User: How does a binder cover a greasy patch ringed by charged side chains, many of them arginines? That is the problem at this site on a DUF7344 domain-containing protein from Halobacteriales.

Target: MSEQTGTENIDVSAAFDLLRDARRRGVIYTVKRNGRTSVSELARRIAAWQSTDGDDAPDRDTVETSLVHAHLPKLDDAGVVEYDREEGTVEFTETTSDLDPLLERTREREPTLVRAARTTNLERALEI

Starting minibinder: SKSYLEIGEEVIDKLEEAKNDPEKIVEILKSYDFPDDAEVFKYGYKHGVSVDRILDFIDDVIGQYAKSQGAKAKKLAEALN

Computed backbone of the complex, before any changes:
Amino acid sequence: MSEQTGTENIDVSAAFDLLRDARRRGVIYTVKRNGRTSVSELARRIAAWQSTDGDDAPDRDTVETSLVHAHLPKLDDAGVVEYDREEGTVEFTETTSDLDPLLERTREREPTLVRAARTTNLERALEI
Amino acid sequence: SKSYLEIGEEVIDKLEEAKNDPEKIVEILKSYDFPDDAEVFKYGYKHGVSVDRILDFIDDVIGQYAKSQGAKAKKLAEALN
């Protein structure tokens, strides 16, 4: 078995699985924009996005719990992010861009999620 | 007339009914003016992704879109009152 870490292409079927959850899409949009971010900042952005879409907005702690226990391990295992649980950081990898063909076809349907991921001053941009 | 949530649910139901007919899935998505989702389906199908996995992805995206559109419609109705 060759050791091709960081040069492996993500299978298209795996991309669909990795990205079928909006919170995981939000993680990828954020790290593609910022390169590196924190779990707490991801939770803040995703919770802010979900609060603009309806009455049943989850709190930040609920989002963070799902990221730490389900989503970030899954993305890290696939190599599309580097998740450092001790530091609480999430970072873009060379494999992250393998998700682009699917995300480029999807983002027109979720402009609010893309905006929340890309805004440098999230609280001002979402000031409601 | 149907709400955006009802339209989203209707599309998802039709896609599940047509899951064994890839050409019908594309037709349904285009008929509801979801051309980007039709391109997602064709992309996945061309690369051998199972229909169930593609539709799981599309159902989430359509569900989020319908929810967002329903929230916009509710805010507009409140502003007119």
């Amino acid at each position: 078995m060759s050791e091709q870490t960081g040069t492996e292409n993500i299978d298209v079927s795996a991309a669909f699985d990795l990205l079928r959850d909006a919170r995981r899409r939000g993680v990828i949009y954020t790290v593609k924009r910022n390169g590196r971010t924190s779990v707490s900042e991801l939770a803040r952005r995703i919770a802010a996005w979900q609060s603009t879409d309806g009455d049943d907005a989850p709190d930040r702690d609920t989002v963070e719990t799902s990221l730490v226990h389900a989503h970030l391990p899954k993305l890290d295992d696939a190599g599309v992010v580097e998740y450092d649980r001790e530091e609480g950081t999430v970072e873009f990898t060379e494999t992250t861009s393998d998700l682009d063909p699917l995300l480029e076809r999807t983002r027109e349907r979720e402009p609010t999620l893309v905006r929340a991921a890309r805004t440098t001053n999230l609280e001002r941009a979402l000031e409601i | 007339s149907k709400s955006y949530l009802e339209i989203g649910e209707e599309v998802i139901d039709k896609l599940e009914e047509a899951k064994n007919d890839p050409e019908k899935i594309v037709e349904i998505l285009k008929s509801y003016d979801f051309p980007d989702d039709a391109e997602v389906f064709k992309y996945g199908y061309k690369h051998g992704v199972s229909v169930d996995r593609i539709l799981d992805f599309i159902d989430d995206v359509i569900g989020q879109y319908a929810k967002s559109q329903g929230a916009k419609a509710k805010k507009l109705a409140e502003a007119l009152n």

Reply: It needs a nonpolar center and a compatible rim. Here binder Val40, Tyr43, Val49, Ile54 and Phe57, from helices 3 and 4 and the loop between them, surround target Phe16. Binder Asp37, Asp56 and Asp60 pair with target Arg109, Arg20 and Arg25, respectively. However plausible, all these structures and binding effects are computed, not measured.

User: Binder Lys74, in helix 4, grazes target Asp55. Is the K74L variant predicted to bind more strongly?

Reply: No, it appears to bind far more weakly, so the starting sequence remains the working design. Leucine finds no lasting partner, and binder Asp60 switches its salt bridge from target Arg25 to Arg20. Losing a positive charge near an acidic target loop may contribute.

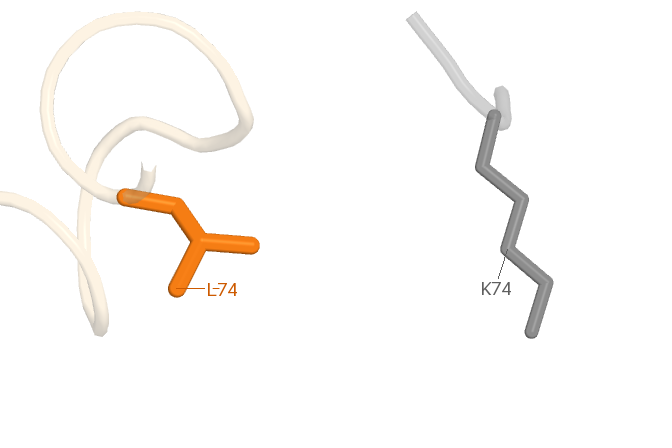
K74L, with no target residue near enough to draw; close-ups show old side chains in gray, new ones in orange and any target residues in blue. These views use one predicted model apiece and draw its polar contacts as dashes; some don't hold up in repeat predictions, and the text doesn't count them.

User: Binder Phe34, in a loop, and Tyr65, in helix 4, rest against target Arg109, while binder Ala71 skims target Asp53. Does F34D+Y65W+A71G improve predicted binding?

Reply: No, it makes modelled binding much worse. Binder Trp65 still meets target Arg109. Binder Asp34 pairs with target Arg105 but sits near target Glu108, so repulsion is possible, though no single edit can be blamed.

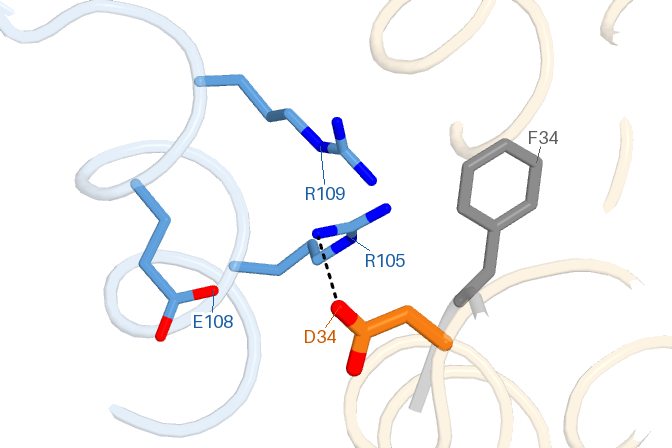
F34D with target Arg105, Glu108 and Arg109.

User: Would F34E+Q64M+A71H disrupt binding? It changes binder Phe34 and Ala71 again, along with Gln64, which lies against target Ala22 and Trp49.

Reply: Yes, predicted binding is severely disrupted. Binder Glu34 hardly reaches target Arg109, binder Met64 turns to target Arg25 and Glu110, and binder Asp60 loses its salt bridge. Either the missing ring or the rearranged rim could be responsible.

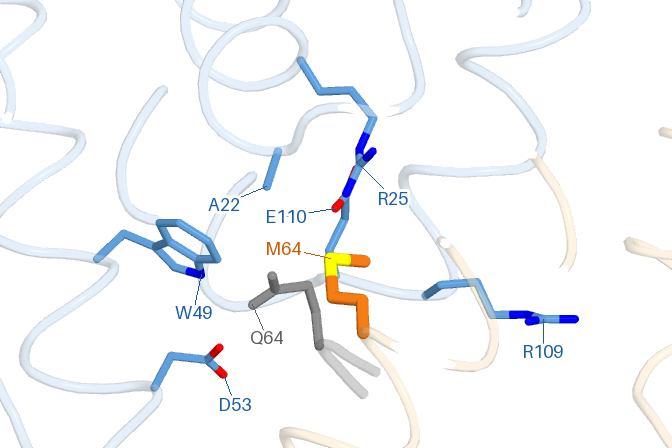
Q64M with target Ala22, Arg25, Trp49 and Glu110.

User: Binder Ser68, in helix 4, brushes target Asp53. Is the S68N variant predicted to bind more strongly?

Reply: No, it appears to bind more weakly. Asparagine only skims target Thr52, Asp53 and Thr112, while binder Gln64 leaves target Ala22. The larger side chain may nudge this edge without gaining a firm partner.

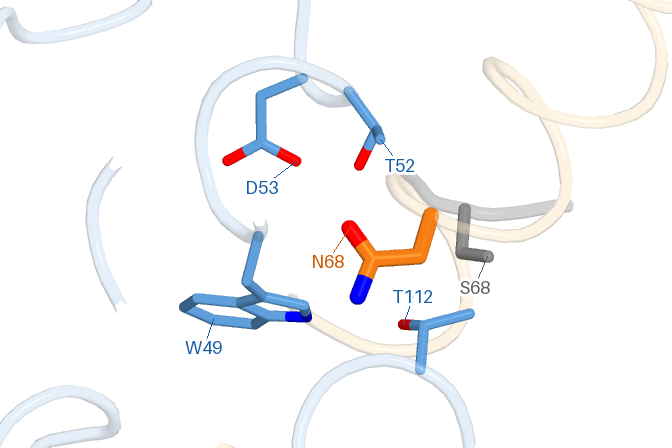
S68N with target Trp49, Thr52, Asp53 and Thr112.

User: Binder Val49, in the loop between helices 3 and 4, nestles against target Val12, Ser13 and Phe16. Does V49F improve binding?

Reply: No, it makes predicted binding much worse. The binder cannot be placed reliably, so its new contacts are unknown. A phenyl ring is probably too large for the space valine fills.

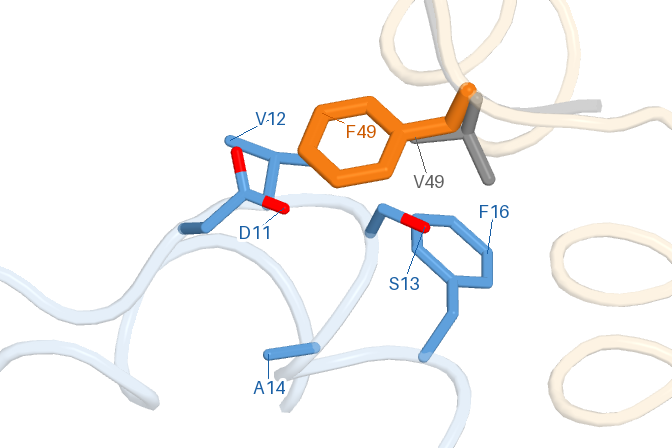
V49F, overlaid on the earlier pose, with target Val12, Ser13 and Phe16.

User: Binder His47 touches target Val12, binder Asp60 meets target Arg20 and Arg25, and binder Ser68 borders target Asp53. Would H47V+D60W+S68H disrupt binding?

Reply: Yes, modelled binding is badly disrupted, and no dependable arrangement emerges. Replacing a paired carboxylate with a bulky indole is a reasonable suspect, but the edits cannot be separated.

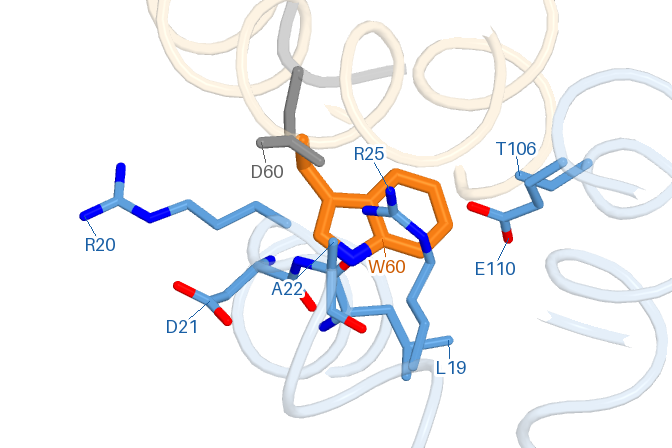
D60W, overlaid on the earlier pose, with target Arg20, Ala22 and Arg25.

User: Binder Gly44, in helix 3, just reaches target Phe16, while binder Phe34 and Asp56 engage target Arg109 and Arg20, respectively. Is F34L+G44Y+D56N predicted to bind more strongly?

Reply: No, it appears far weaker, with no trustworthy placement. Tyrosine might crowd the nonpolar center, although the variant also gives up a ring and a charge at the rim.

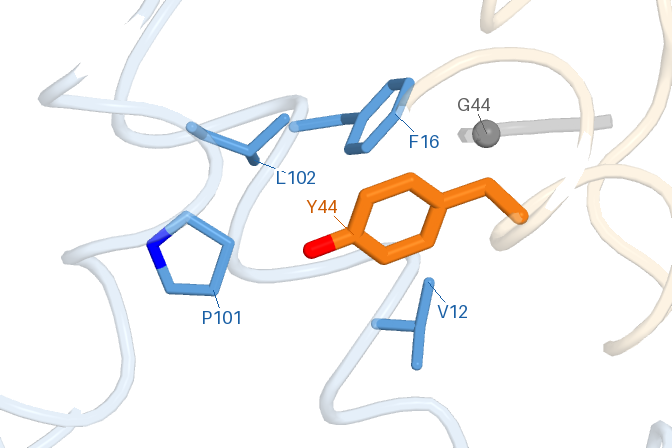
G44Y with target Val12, Phe16, Pro101 and Leu102.

User: Binder Glu39, in helix 3, has a glancing contact with target Arg105. Does E39A improve binding?

Reply: No, the prediction is much worse. Alanine keeps that faint contact, but binder Asp60 trades target Arg25 for Arg20, and binder Arg53 loses its hydrogen bond to the backbone of target Ser13. Glutamate may supply longer-range attraction to this arginine-rich surface.

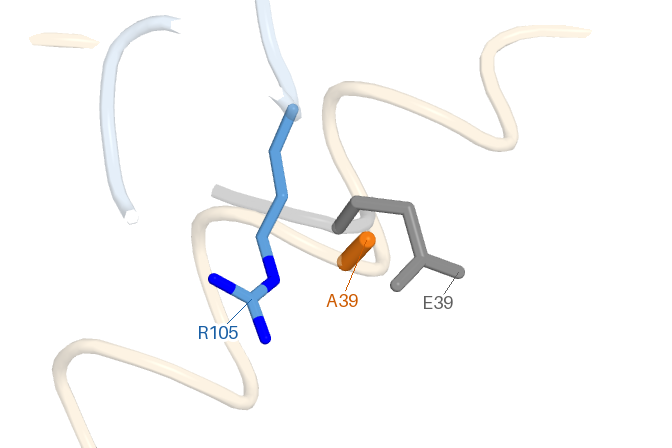
E39A with target Arg105.

User: Binder Lys67, in helix 4, leans on target Asp53. Would K67R disrupt binding?

Reply: Yes, binding is predicted to weaken. Arginine scarcely reaches that aspartate, the binder shifts, and its Asp60 lets go of target Arg25. Since the charge is unchanged, side-chain shape seems to matter.

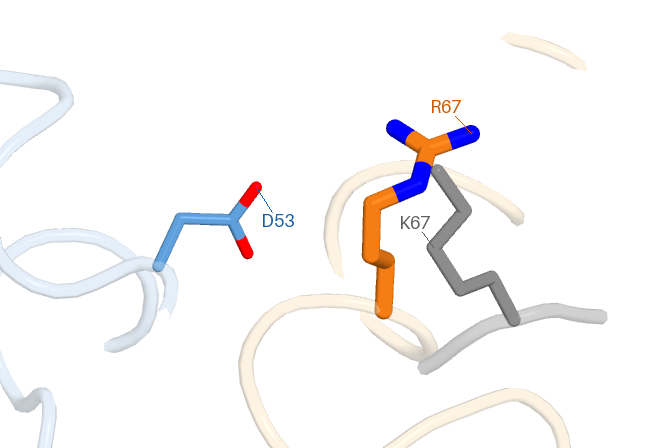
K67R with target Asp53.

User: Binder Tyr65 lies against target Arg109. Is the Y65R variant predicted to bind more strongly?

Reply: No, it appears to bind much more weakly. The new arginine makes no stable contact, and binder Asp60 again loses target Arg25. An aromatic ring offers a flat surface for an arginine to rest on, whereas another positive charge probably repels it.

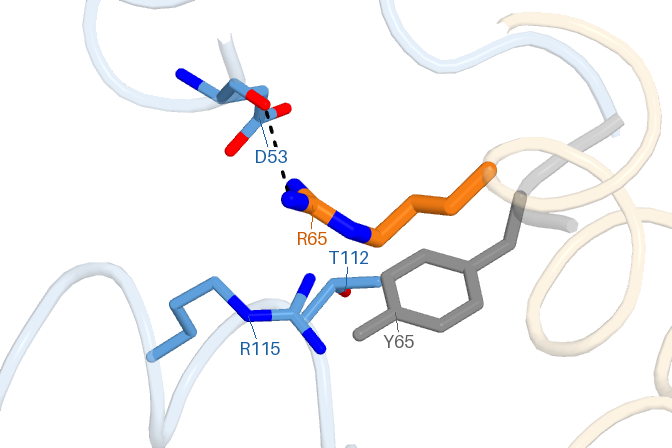
Y65R with target Asp53, Thr112 and Arg115.

User: Binder Ile54, in helix 4, presses on target Phe16. Does I54F improve binding?

Reply: No, it makes predicted binding far worse and leaves the binder's position uncertain. Both side chains are hydrophobic, so the likely problem is fitting a rigid ring into a filled center.

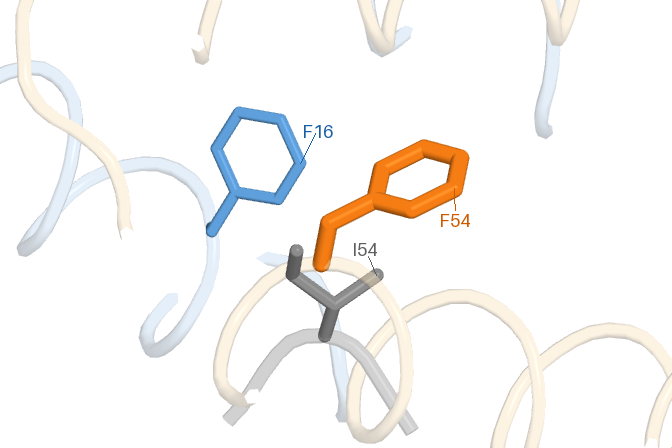
I54F with target Phe16.

User: Binder Gly44 makes only light contact with target Phe16. Would G44I alone disrupt binding?

Reply: Yes, severe disruption is predicted, with no reliable docking. Together with the earlier variant containing tyrosine here, this suggests that glycine's lack of a side chain permits close packing.

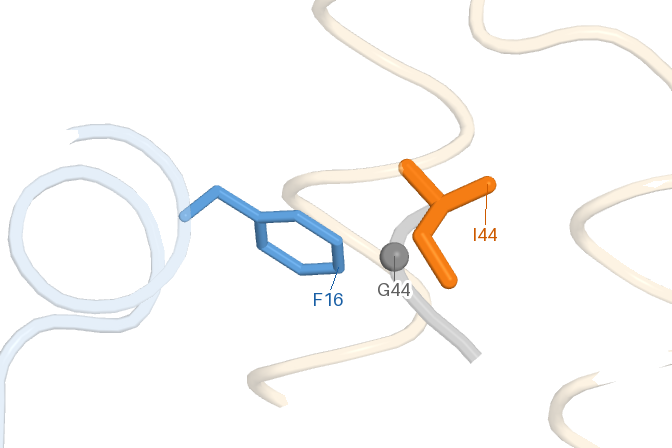
G44I with target Phe16.

User: Returning to binder Lys67, which rests on target Asp53, is K67G predicted to bind more strongly?

Reply: No, it appears weaker. Glycine holds no contact, and binder Asp60 swaps target Arg25 for Arg20. Lysine's reach seems to suit this spot better than either replacement, and glycine may also loosen the helix.

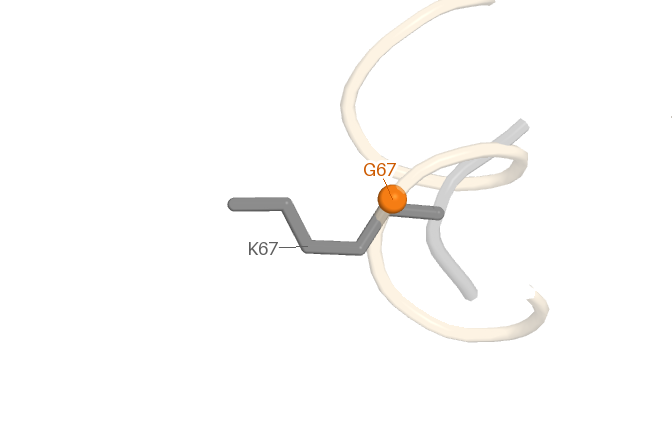
K67G, with no target residue near enough to draw.

User: Binder Asp56, in helix 4, forms a salt bridge with target Arg20. Does D56L improve binding?

Reply: No, it makes modelled binding worse. Leucine merely brushes that arginine. Binder Asp60 takes over the pairing, and binder Arg53 pairs with target Asp17 while leaving target Phe16. These new bridges apparently fail to make up for the original arrangement.

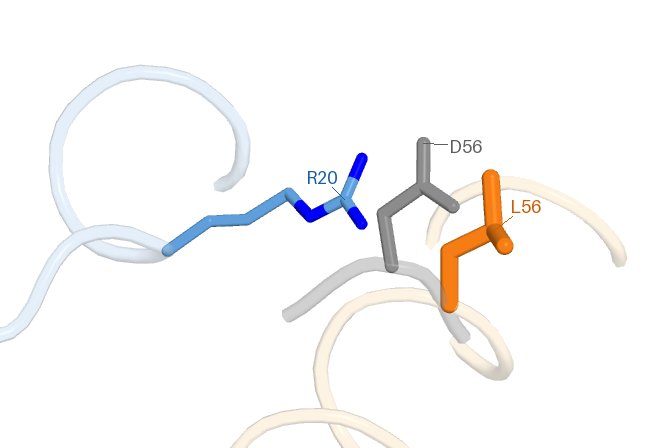
D56L with target Arg20.

User: Binder Asp33, in the loop before helix 3, grazes target Arg109. Would D33G disrupt binding?

Reply: No, it enhances predicted binding, and D33G joins the working design. The backbone of binder Gly33 now hydrogen-bonds to target Arg109. Glycine allows backbone angles that other residues disfavor, which may let the loop turn a carbonyl toward the arginine.

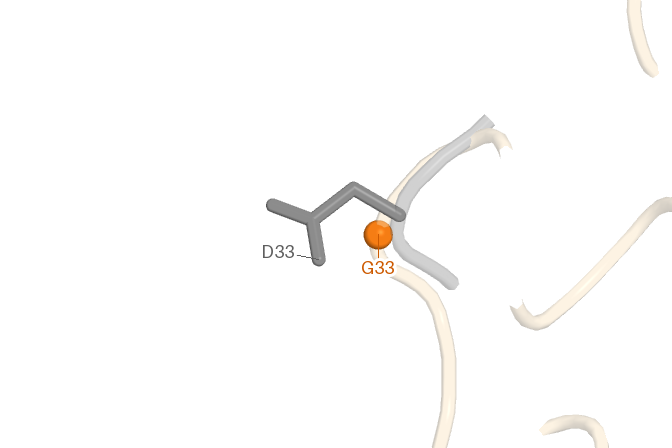
D33G, with no target residue near enough to draw.

User: Binder Asp37 pairs with target Arg109, and binder Val40 touches target Phe16, Leu102 and Arg105. Binder Arg53 hydrogen-bonds to target Ser13 and lies along target Phe16 and Asp17. Is D37L+V40I+R53K predicted to bind more strongly than the working design?

Reply: Yes, it appears to, and all three edits are carried forward. Binder Leu37 has no steady partner, but binder Asp36 takes over the bridge to target Arg109. Binder Ile40 keeps valine's contacts, binder Lys53 retains target Ser13 and Phe16, and binder Tyr43 gains target Leu102. Isoleucine's extra carbon may fill the center better, though no variant isolates it.

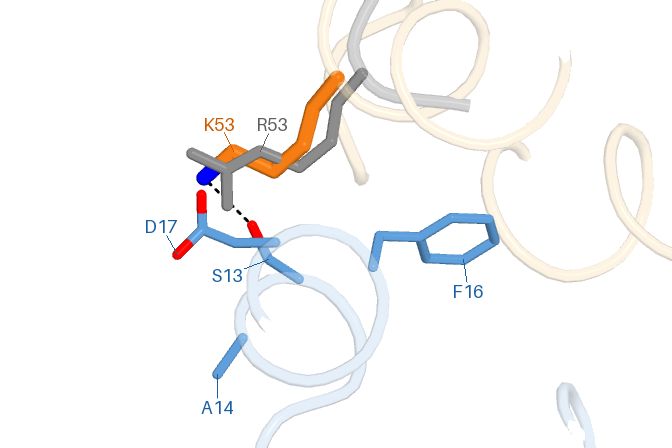
R53K with target Ser13, Ala14, Phe16 and Asp17.

User: Binder Val49 still sits against target Val12, Ser13 and Phe16. Does V49M improve binding?

Reply: No, predicted binding is much worse, so the working design keeps valine. Methionine touches the same residues, but binder Lys53 loses its hold on target Ser13 and Phe16. As with phenylalanine, extra bulk is the likely cause, here perhaps displacing a neighbor.

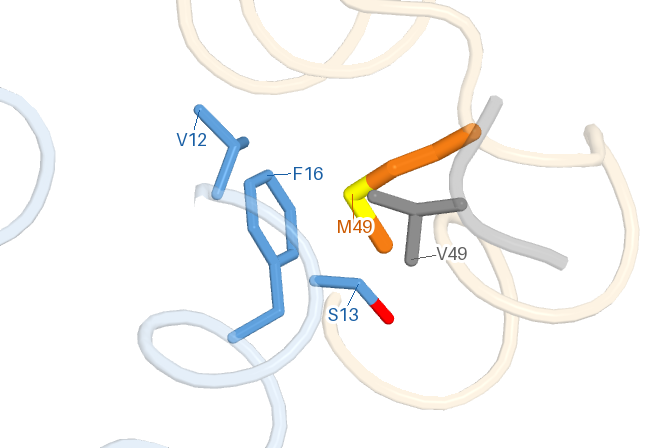
V49M with target Val12, Ser13 and Phe16.

User: Which design comes out best overall?

Reply: The one carrying D33G+D37L+V40I+R53K, which is predicted to bind far better than the start, with a confidently modelled interface.

Final sequence: SKSYLEIGEEVIDKLEEAKNDPEKIVEILKSYGFPDLAEIFKYGYKHGVSVDKILDFIDDVIGQYAKSQGAKAKKLAEALN

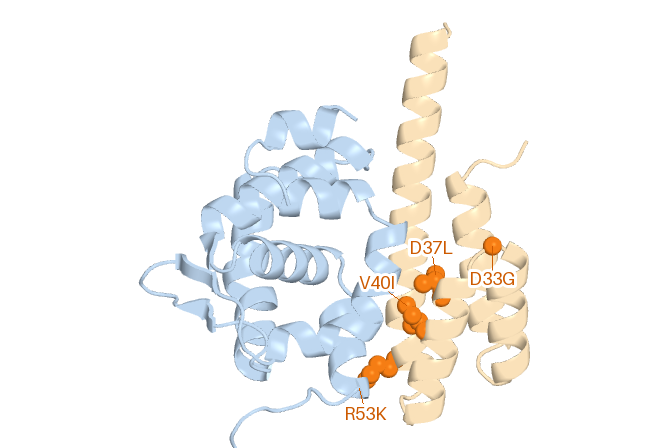
The final complex, with the target in pale blue, the binder in pale orange and side chains that differ from the start as orange spheres.

User: What does this target want from a binder?

Reply: The predictions favor a closely fitted nonpolar center over target Val12, Phe16 and Leu102. The binder supplies it with branched aliphatic side chains at Ile40, Val49 and Ile54, rings at Tyr43 and Phe57, and glycine at 44. The two rings are never edited, so their importance is inferred from contacts alone.

At the rim, they favor partners for the target's arginines: binder Asp56 for target Arg20, and binder Asp60 for target Arg25, a pairing lost in many variants predicted to be weaker. Target Arg109 is held by the binder's aromatic Phe34 and Tyr65, acidic Asp36 and the Gly33 backbone. Binder Lys53 offers a long hydrogen-bond donor to target Ser13.

They disfavor extra bulk at binder positions 44, 49 and 54, a positive charge at 65, and removing the acid at 56. Peripheral charges also deserve care, since replacing binder Glu39, Lys67 or Lys74 lowers predicted binding despite their modest contacts.